Client: A histidine sits at the end of one of the target's strands, just before a loop serine. What meets it in the starting design?

Consultant: A phenylalanine and a glutamate from our 69-residue minibinder. The target is an AB hydrolase-1 domain-containing protein from Cyanophyceae, possibly just one domain of it. Every structure and binding effect we discuss is inferred by computation, not observed.

Client: The target sequence is: MNEVVVLKSQLTNHRVDLQDCTIFYQQSRLESSSIPILFLHGWGISTEPYTEVLKLLALYHTIIAPDLPSFGRSTYSELIPDYVSYSKFLLSFLEVLDLQQFHVVGHSFGGGIAITLSTFVR

The starting binder is: QIYIFISGNFALVTQPDDEAEVELLKGLAELMEEIEDADDGDDEEKEELLKKLEKVLERHYEENKKKKQ

A model of the two together, with the target as the first chain:
Amino acid sequence: MNEVVVLKSQLTNHRVDLQDCTIFYQQSRLESSSIPILFLHGWGISTEPYTEVLKLLALYHTIIAPDLPSFGRSTYSELIPDYVSYSKFLLSFLEVLDLQQFHVVGHSFGGGIAITLSTFVR
Amino acid sequence: QIYIFISGNFALVTQPDDEAEVELLKGLAELMEEIEDADDGDDEEKEELLKKLEKVLERHYEENKKKKQ
């Protein structure tokens, strides 16, 4: 009964098929009530450069960090490269993961997506 | 209420219930920008910033634990 009280959160790798695209994402899981953080990388990169920061955040928060369509370990997508198209894609991603409440942190292009995404959610 | 905070190339969008959480998240965005800036430079500077981030997170978790008591 008392064996799993102190497990350090750890980023694990996942894949999900969505809209003819396979999305790679890293996820941590905490049993705490902390609100998850959705992390969005910038144009031309992936989540890999952020691994050290994401690992630290994962000690205290549930982290969800996808490689955006056409980047990193995610498959190619014909999405128009703008904030609205990527934000709408992320709405579907969030629905598949059943993520109802979250913080969004975005770098550069991912920051624009984060702001745009906020206009579509409550 | 939605809070939008921008630090350099990072944007944070959040809707927290609690002012301490907002301050934590703002500090995280600022530290993440500093860590990114250090990534091209001195590994020792980057390591120090990562330790600072860890302390900020740990302090916040302990404060939240006290509030729940």

How do they fit together?

Consultant: The binder's second strand pairs with the target's V104 to S108 stretch, which includes that histidine, H107. Its two helices lie against the target's helical face from Y50 to Y60. Each trial makes replacements in the binder's parent sequence, the best so far, and is compared with it.

Client: How is predicted binding affected by F10M, A11V and E54Q?

Consultant: Positively, so this becomes the parent sequence. On the binder's strand, M10 keeps the target's H107 and trades Y50 for V105. V11 retains the backbone hydrogen bond to the target's G106 and lies against G111 and I115, perhaps filling that space better than alanine. Q54 still meets the target's L56, and binder I2 gains target S118. No single replacement can take the credit.

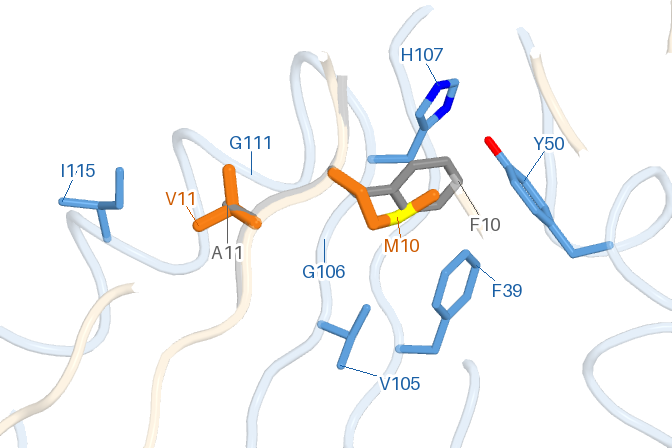
A11V and F10M near target Y50, V105, G106, H107, G111 and I115, with old side chains gray, new ones orange and target residues blue. Each close-up shows one of several predicted models, with close polar atoms joined by dashes; a bond that most other predictions lack is treated as absent in the text.

Client: Give me a word for the predicted effect of L28A, Q54V, L57I and E58D.

Consultant: Decline, and a steep one, with no reliable placement on the target. In the parent sequence these helix residues cover the target's L56, L57 and Y60. Shorter or differently branched side chains may fit that surface poorly, but the four can't be separated.

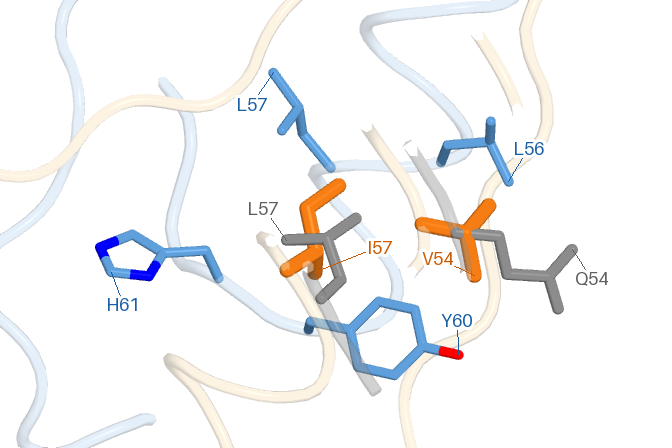
L57I and Q54V laid onto the earlier design's pose, beside target L56, L57, Y60 and H61.

Client: Is binding predicted to be impaired by E36D, K46M and Y61K?

Consultant: Yes, severely; the complex becomes uncertain. In the parent sequence, E36 meets the target's Y50 and H107, K46 forms a salt bridge with its E52, and Y61 hydrogen-bonds to its Y60 backbone. Aspartate has less reach and methionine has no charge, though which change matters is unresolved.

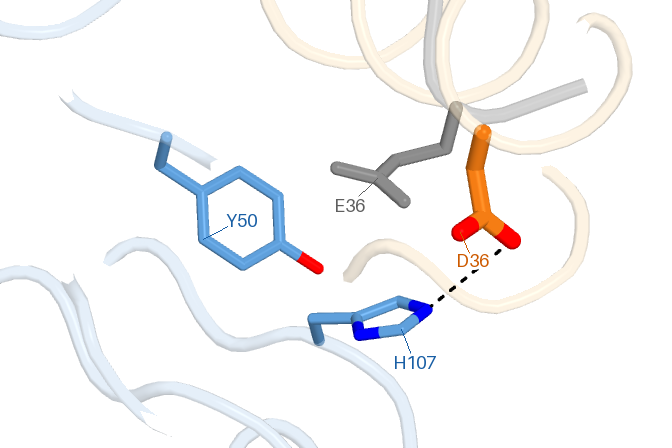
E36D beside target Y50 and H107.

Client: What do M10E, V13E, E21T and Q54V do to predicted binding?

Consultant: They weaken it greatly, leaving no dependable pose. Binder M10 and V13 normally touch the target's V105, A114 and I115, where glutamates would probably be costly to bury. E21T also removes a carboxylate that hydrogen-bonds to the target's H103, and Q54V alters a contact with its L56. Any of these could contribute.

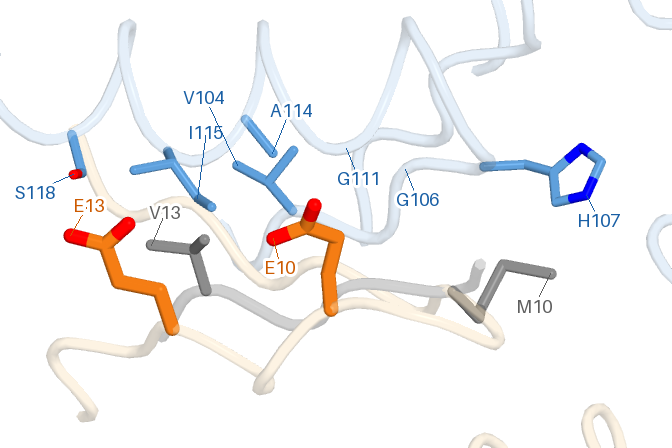
V13E and M10E laid onto the earlier design's pose, near target V104, H107, A114 and I115.

Client: Sum up the prediction for N9H, M10Y and Q15D.

Consultant: A large decline, without a credible binding arrangement. Binder N9 makes a backbone hydrogen bond to the target's S108, and M10 fits against V105 and H107. Two rings might crowd that end of the strand, although phenylalanine at position 10 fits in the starting design. Binder Q15 has no stable contact to lose.

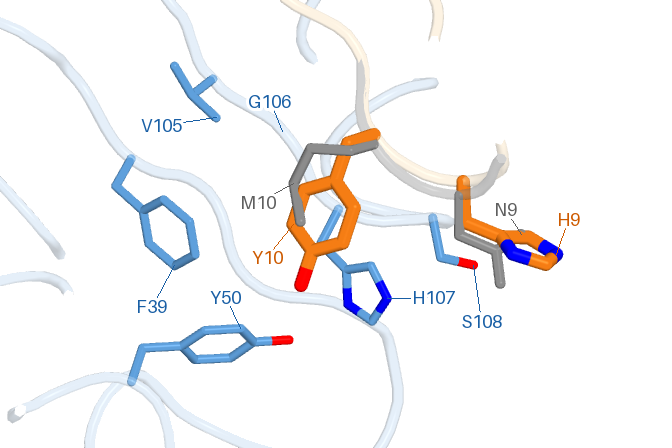
M10Y and N9H near target V105, H107 and S108.

Client: Does Q15M impair modelled binding?

Consultant: Yes, it does. The glutamine in this binder loop has no lasting target contact, while methionine grazes the target's R122 and binder N9 gains side contact with S108. Those small additions don't explain the decline.

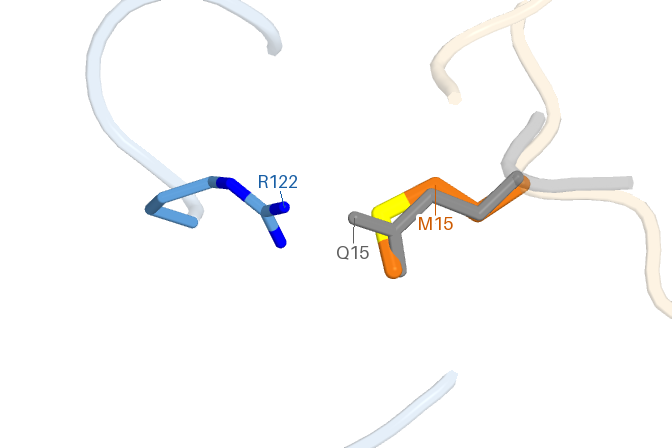
Q15M near target R122.

Client: How is predicted binding affected by V11I?

Consultant: Very negatively, with no trustworthy pose remaining. Binder V11 sits against the target's G111 and I115 while its backbone pairs with G106. Isoleucine adds just one carbon, so I infer a tight space that admits alanine or valine, where extra bulk may push the strands apart.

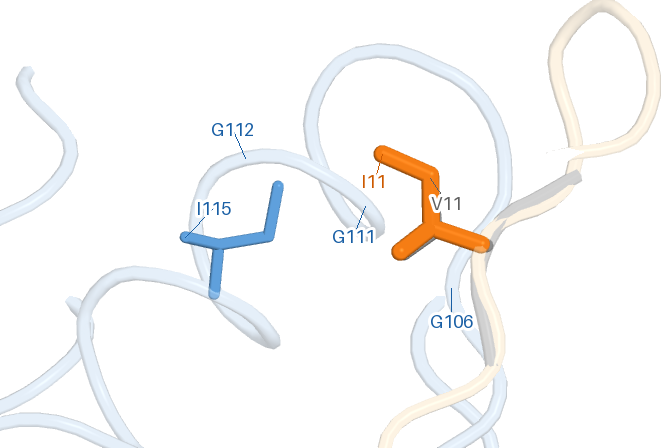
V11I among target G106, G111, G112 and I115.

Client: What's the expected consequence of E58Q?

Consultant: Decline, a large one; the binder no longer docks convincingly. E58, on its second helix, touches and hydrogen-bonds to the target's Y60. A carboxylate is generally a stronger acceptor than an amide, which may matter, but that contact hardly explains so large an effect.

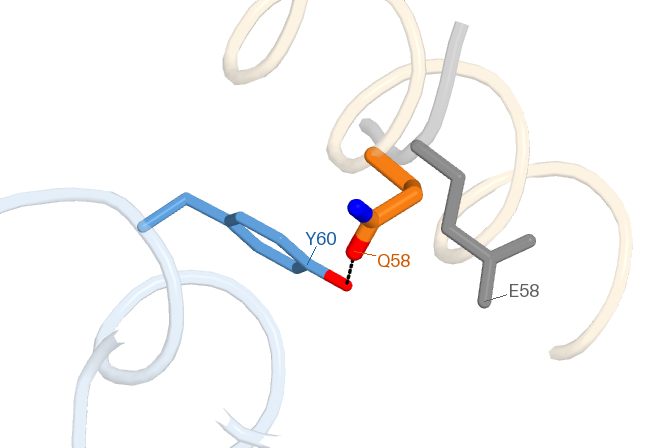
E58Q beside target Y60.

Client: Is predicted binding impaired by M32E?

Consultant: Yes, badly, and no clear pose emerges. M32 reaches from the binder's first helix into a hydrophobic cluster of the target's F39, V53, L57 and V105. Glutamate would probably shed its water there without finding a partner for its charge.

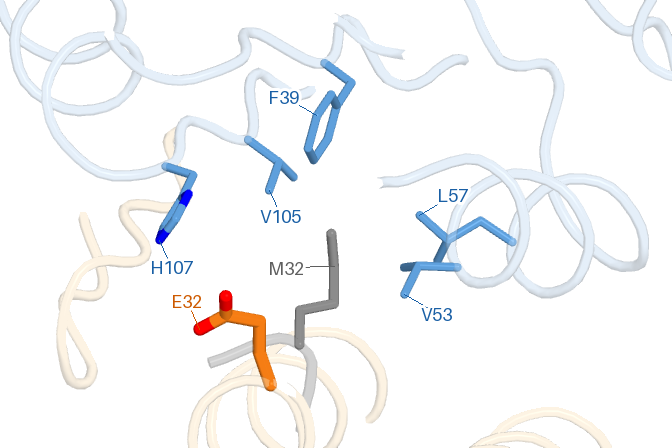
M32E near target F39, V53, L57, V105 and H107.

Client: How does modelled binding respond to P16S?

Consultant: Positively, and it's carried forward. The proline, in the loop after the binder's second strand, has no consistent target contact; serine just brushes the target's H103. That seems too little to explain the gain. A more flexible backbone might let the loop settle better.

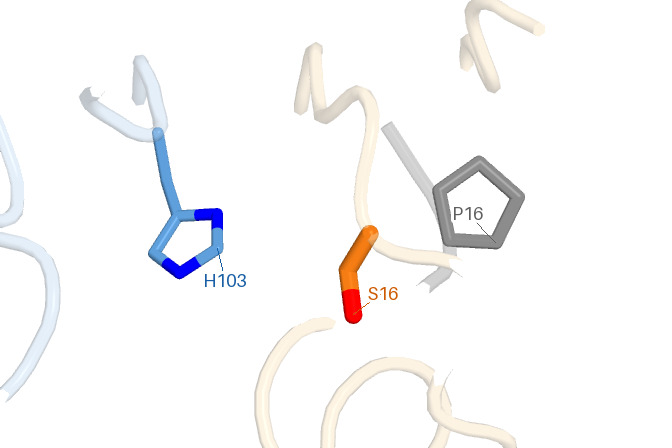
P16S near target H103.

Client: Describe the predicted consequence of V13N briefly.

Consultant: A decline. Asparagine keeps the backbone pairing with the target's V104 and adds a hydrogen bond to the A114 backbone, but loses valine's nonpolar contacts with A114 and I115. The new bond apparently doesn't repay that loss.

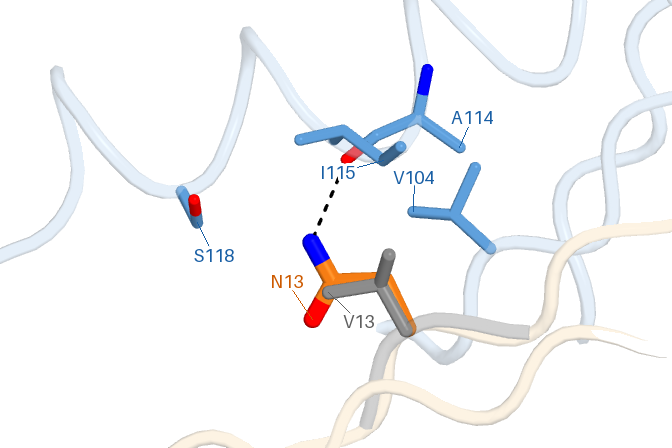
V13N near target V104, A114, I115 and S118.

Client: Would Q15L be expected to impair binding?

Consultant: Yes. Both glutamine and leucine only skim the target's R122, so the contacts offer no explanation. Like methionine earlier, a hydrophobic side chain alone brings no predicted benefit in this loop.

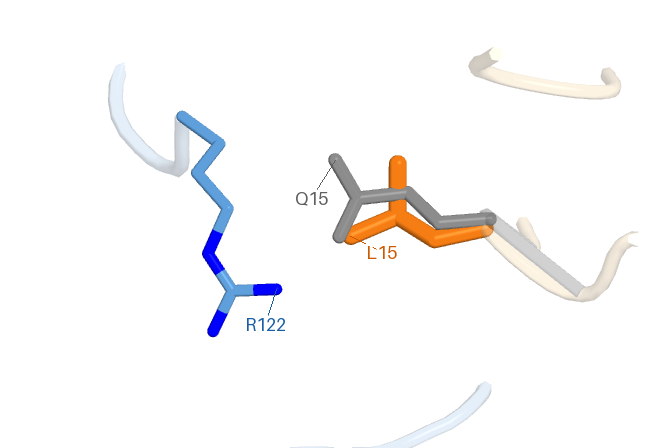
Q15L near target R122.

Client: How is predicted binding affected by E36M?

Consultant: Positively, giving a new parent sequence. Methionine on the binder's first helix keeps glutamate's contacts with the target's Y50 and H107 and adds P49, although binder V13 loses touch with target I115. A long, uncharged side chain plausibly suits those rings better.

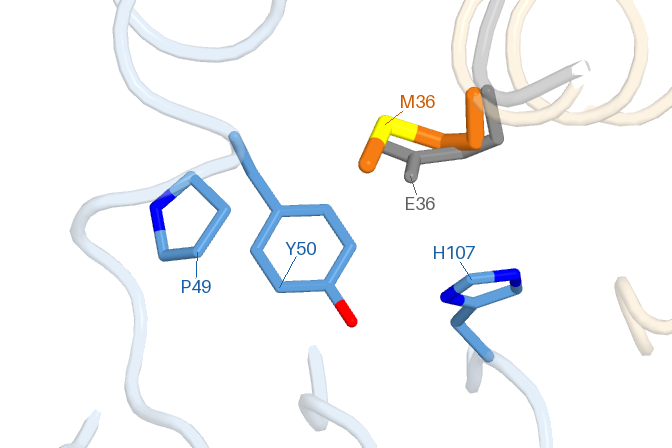
E36M beside target P49, Y50 and H107.

Client: A verdict on the prediction on I2P, V22I, Q54R and K68E?

Consultant: Improvement, and all four are kept. P2 still meets the target's S118, while R54 retains its L56 but loses glutamine's contact with Y60. Binder positions 22 and 68 have no regular partner before or after. Binder Q15 also loses a hydrogen bond to the target's R122 backbone, and binder L25 loses target I37. The contacts don't account for the gain.

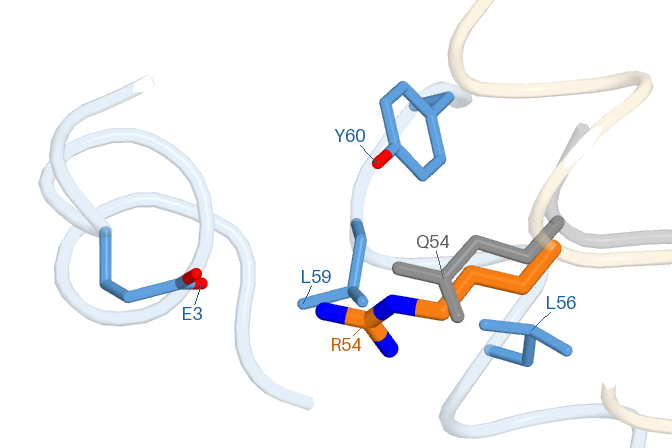
Q54R near target L56, L59 and Y60.

Client: Is predicted binding impaired by Q15M, L24Q and Y61K?

Consultant: Not at all; it's enhanced, and this becomes the parent sequence. Binder positions 15 and 24 give up faint contacts with the target's V121 and H61. K61 lies against the target's Y60, as tyrosine did, and binder L28 loses target L57. Again, the contacts supply no reason. Q15M was unfavorable alone and Y61K belonged to an unfavorable group, so the surrounding sequence seems to matter.

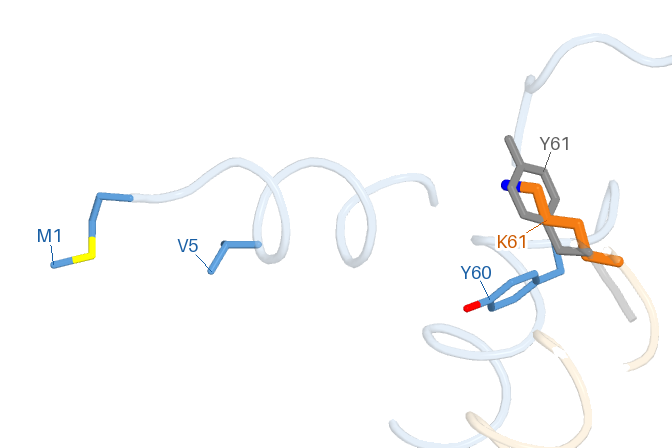
Y61K near target M1, V5 and Y60.

Client: How does L25M affect expected binding?

Consultant: It doesn't, really, so the parent sequence stands. Methionine on the binder's first helix keeps leucine's contact with the target's H103 and also reaches I37. Either hydrophobic side chain seems adequate, and an extra contact needn't mean a gain.

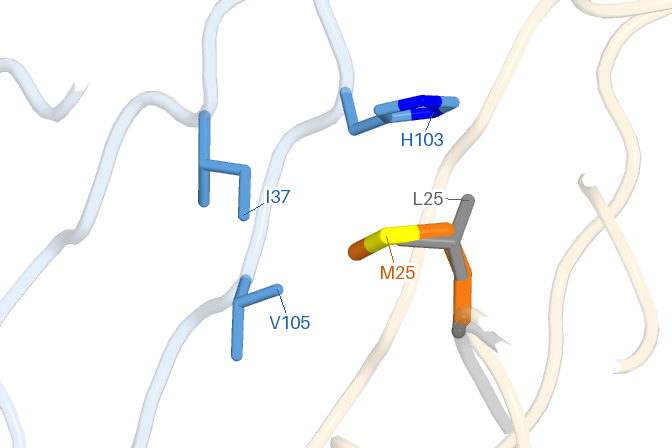
L25M near target I37, H103 and V105.

Client: Name the predicted consequence of D37S, L53F and N64R.

Consultant: Essentially none, and they aren't kept. Binder F53 retains the target's L56 and adds V53, suggesting room for a ring. Binder position 37 stays clear of the target, and R64 newly skims its Y60 and H61. Small opposing effects could be hidden in the group.

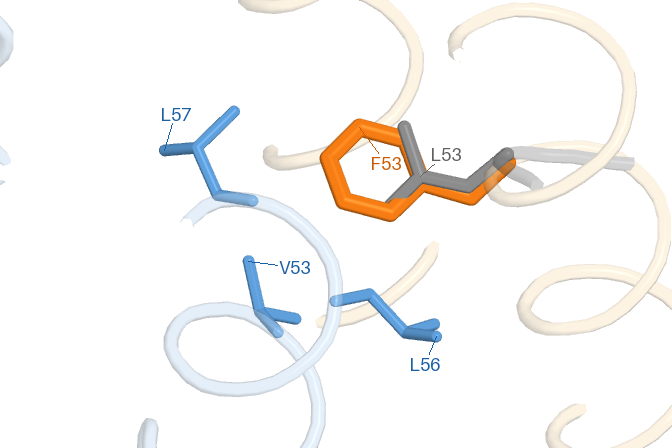
L53F beside target V53, L56 and L57.

Client: Do V11S, T14E, M32Y and M36V impair predicted binding?

Consultant: Yes, heavily, with no well-defined complex. Serine puts a polar group in V11's snug site, and T14E replaces a hydrogen-bonding partner of the target's H103. Tyrosine may crowd the cluster around the target's F39, and valine may fall short of its Y50 and H107. None is isolated here.

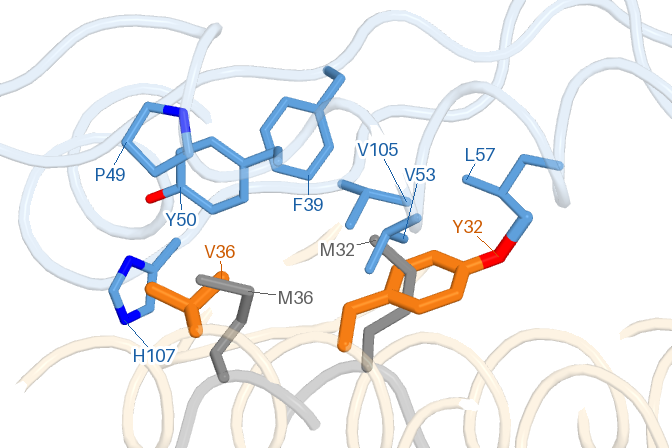
M32Y and M36V near target F39, Y50, V53, L57, V105 and H107.

Client: Which design comes out best overall?

Consultant: The parent sequence established by Q15M, L24Q and Y61K. It's predicted to bind far better than the start, with a confidently modelled interface. Its sequence is: QPYIFISGNMVLVTMSDDEAEIEQLKGLAELMEEIMDADDGDDEEKEELLKKLRKVLERHKEENKKKEQ

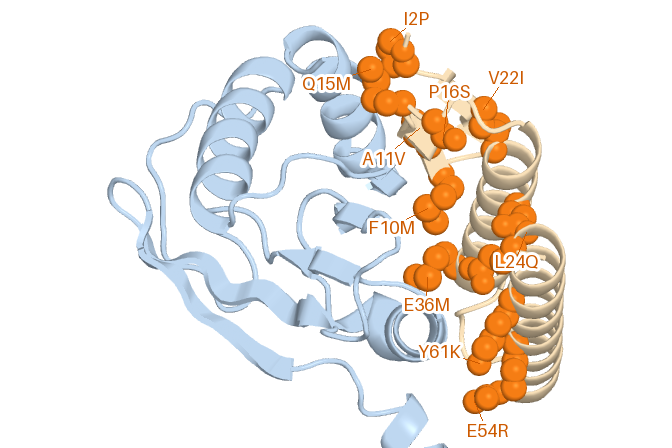
The final complex, target pale blue and binder pale orange, with side chains that differ from the start as orange spheres.

Client: So what does this target want from a binder?

Consultant: The predictions favor a strand whose backbone, at binder positions 9, 11 and 13, pairs with the target's S108, G106 and V104. Position 11 suits a small nonpolar side chain such as valine, and position 13 prefers valine to asparagine.

They also favor long, uncharged side chains at the center: binder M32 in the target's F39, V53, L57 and V105 cluster, and M36 against its Y50 and H107. Binder M10 adjoins them, though its contribution is never isolated. Along the second helix, binder leucines 50, 53 and 57 cover the target's L56.

Around that core, the best model has binder T14 and E21 hydrogen-bonding to target H103, K46 pairing with target E52, and E58 bonding to target Y60. Only E58 is tested alone, and glutamate is strongly preferred over glutamine. Serine is favored over proline at binder position 16.

On these predictions, avoid extra bulk at binder position 11, a polar side chain at 13, a buried charge at 32 and neutralizing 58.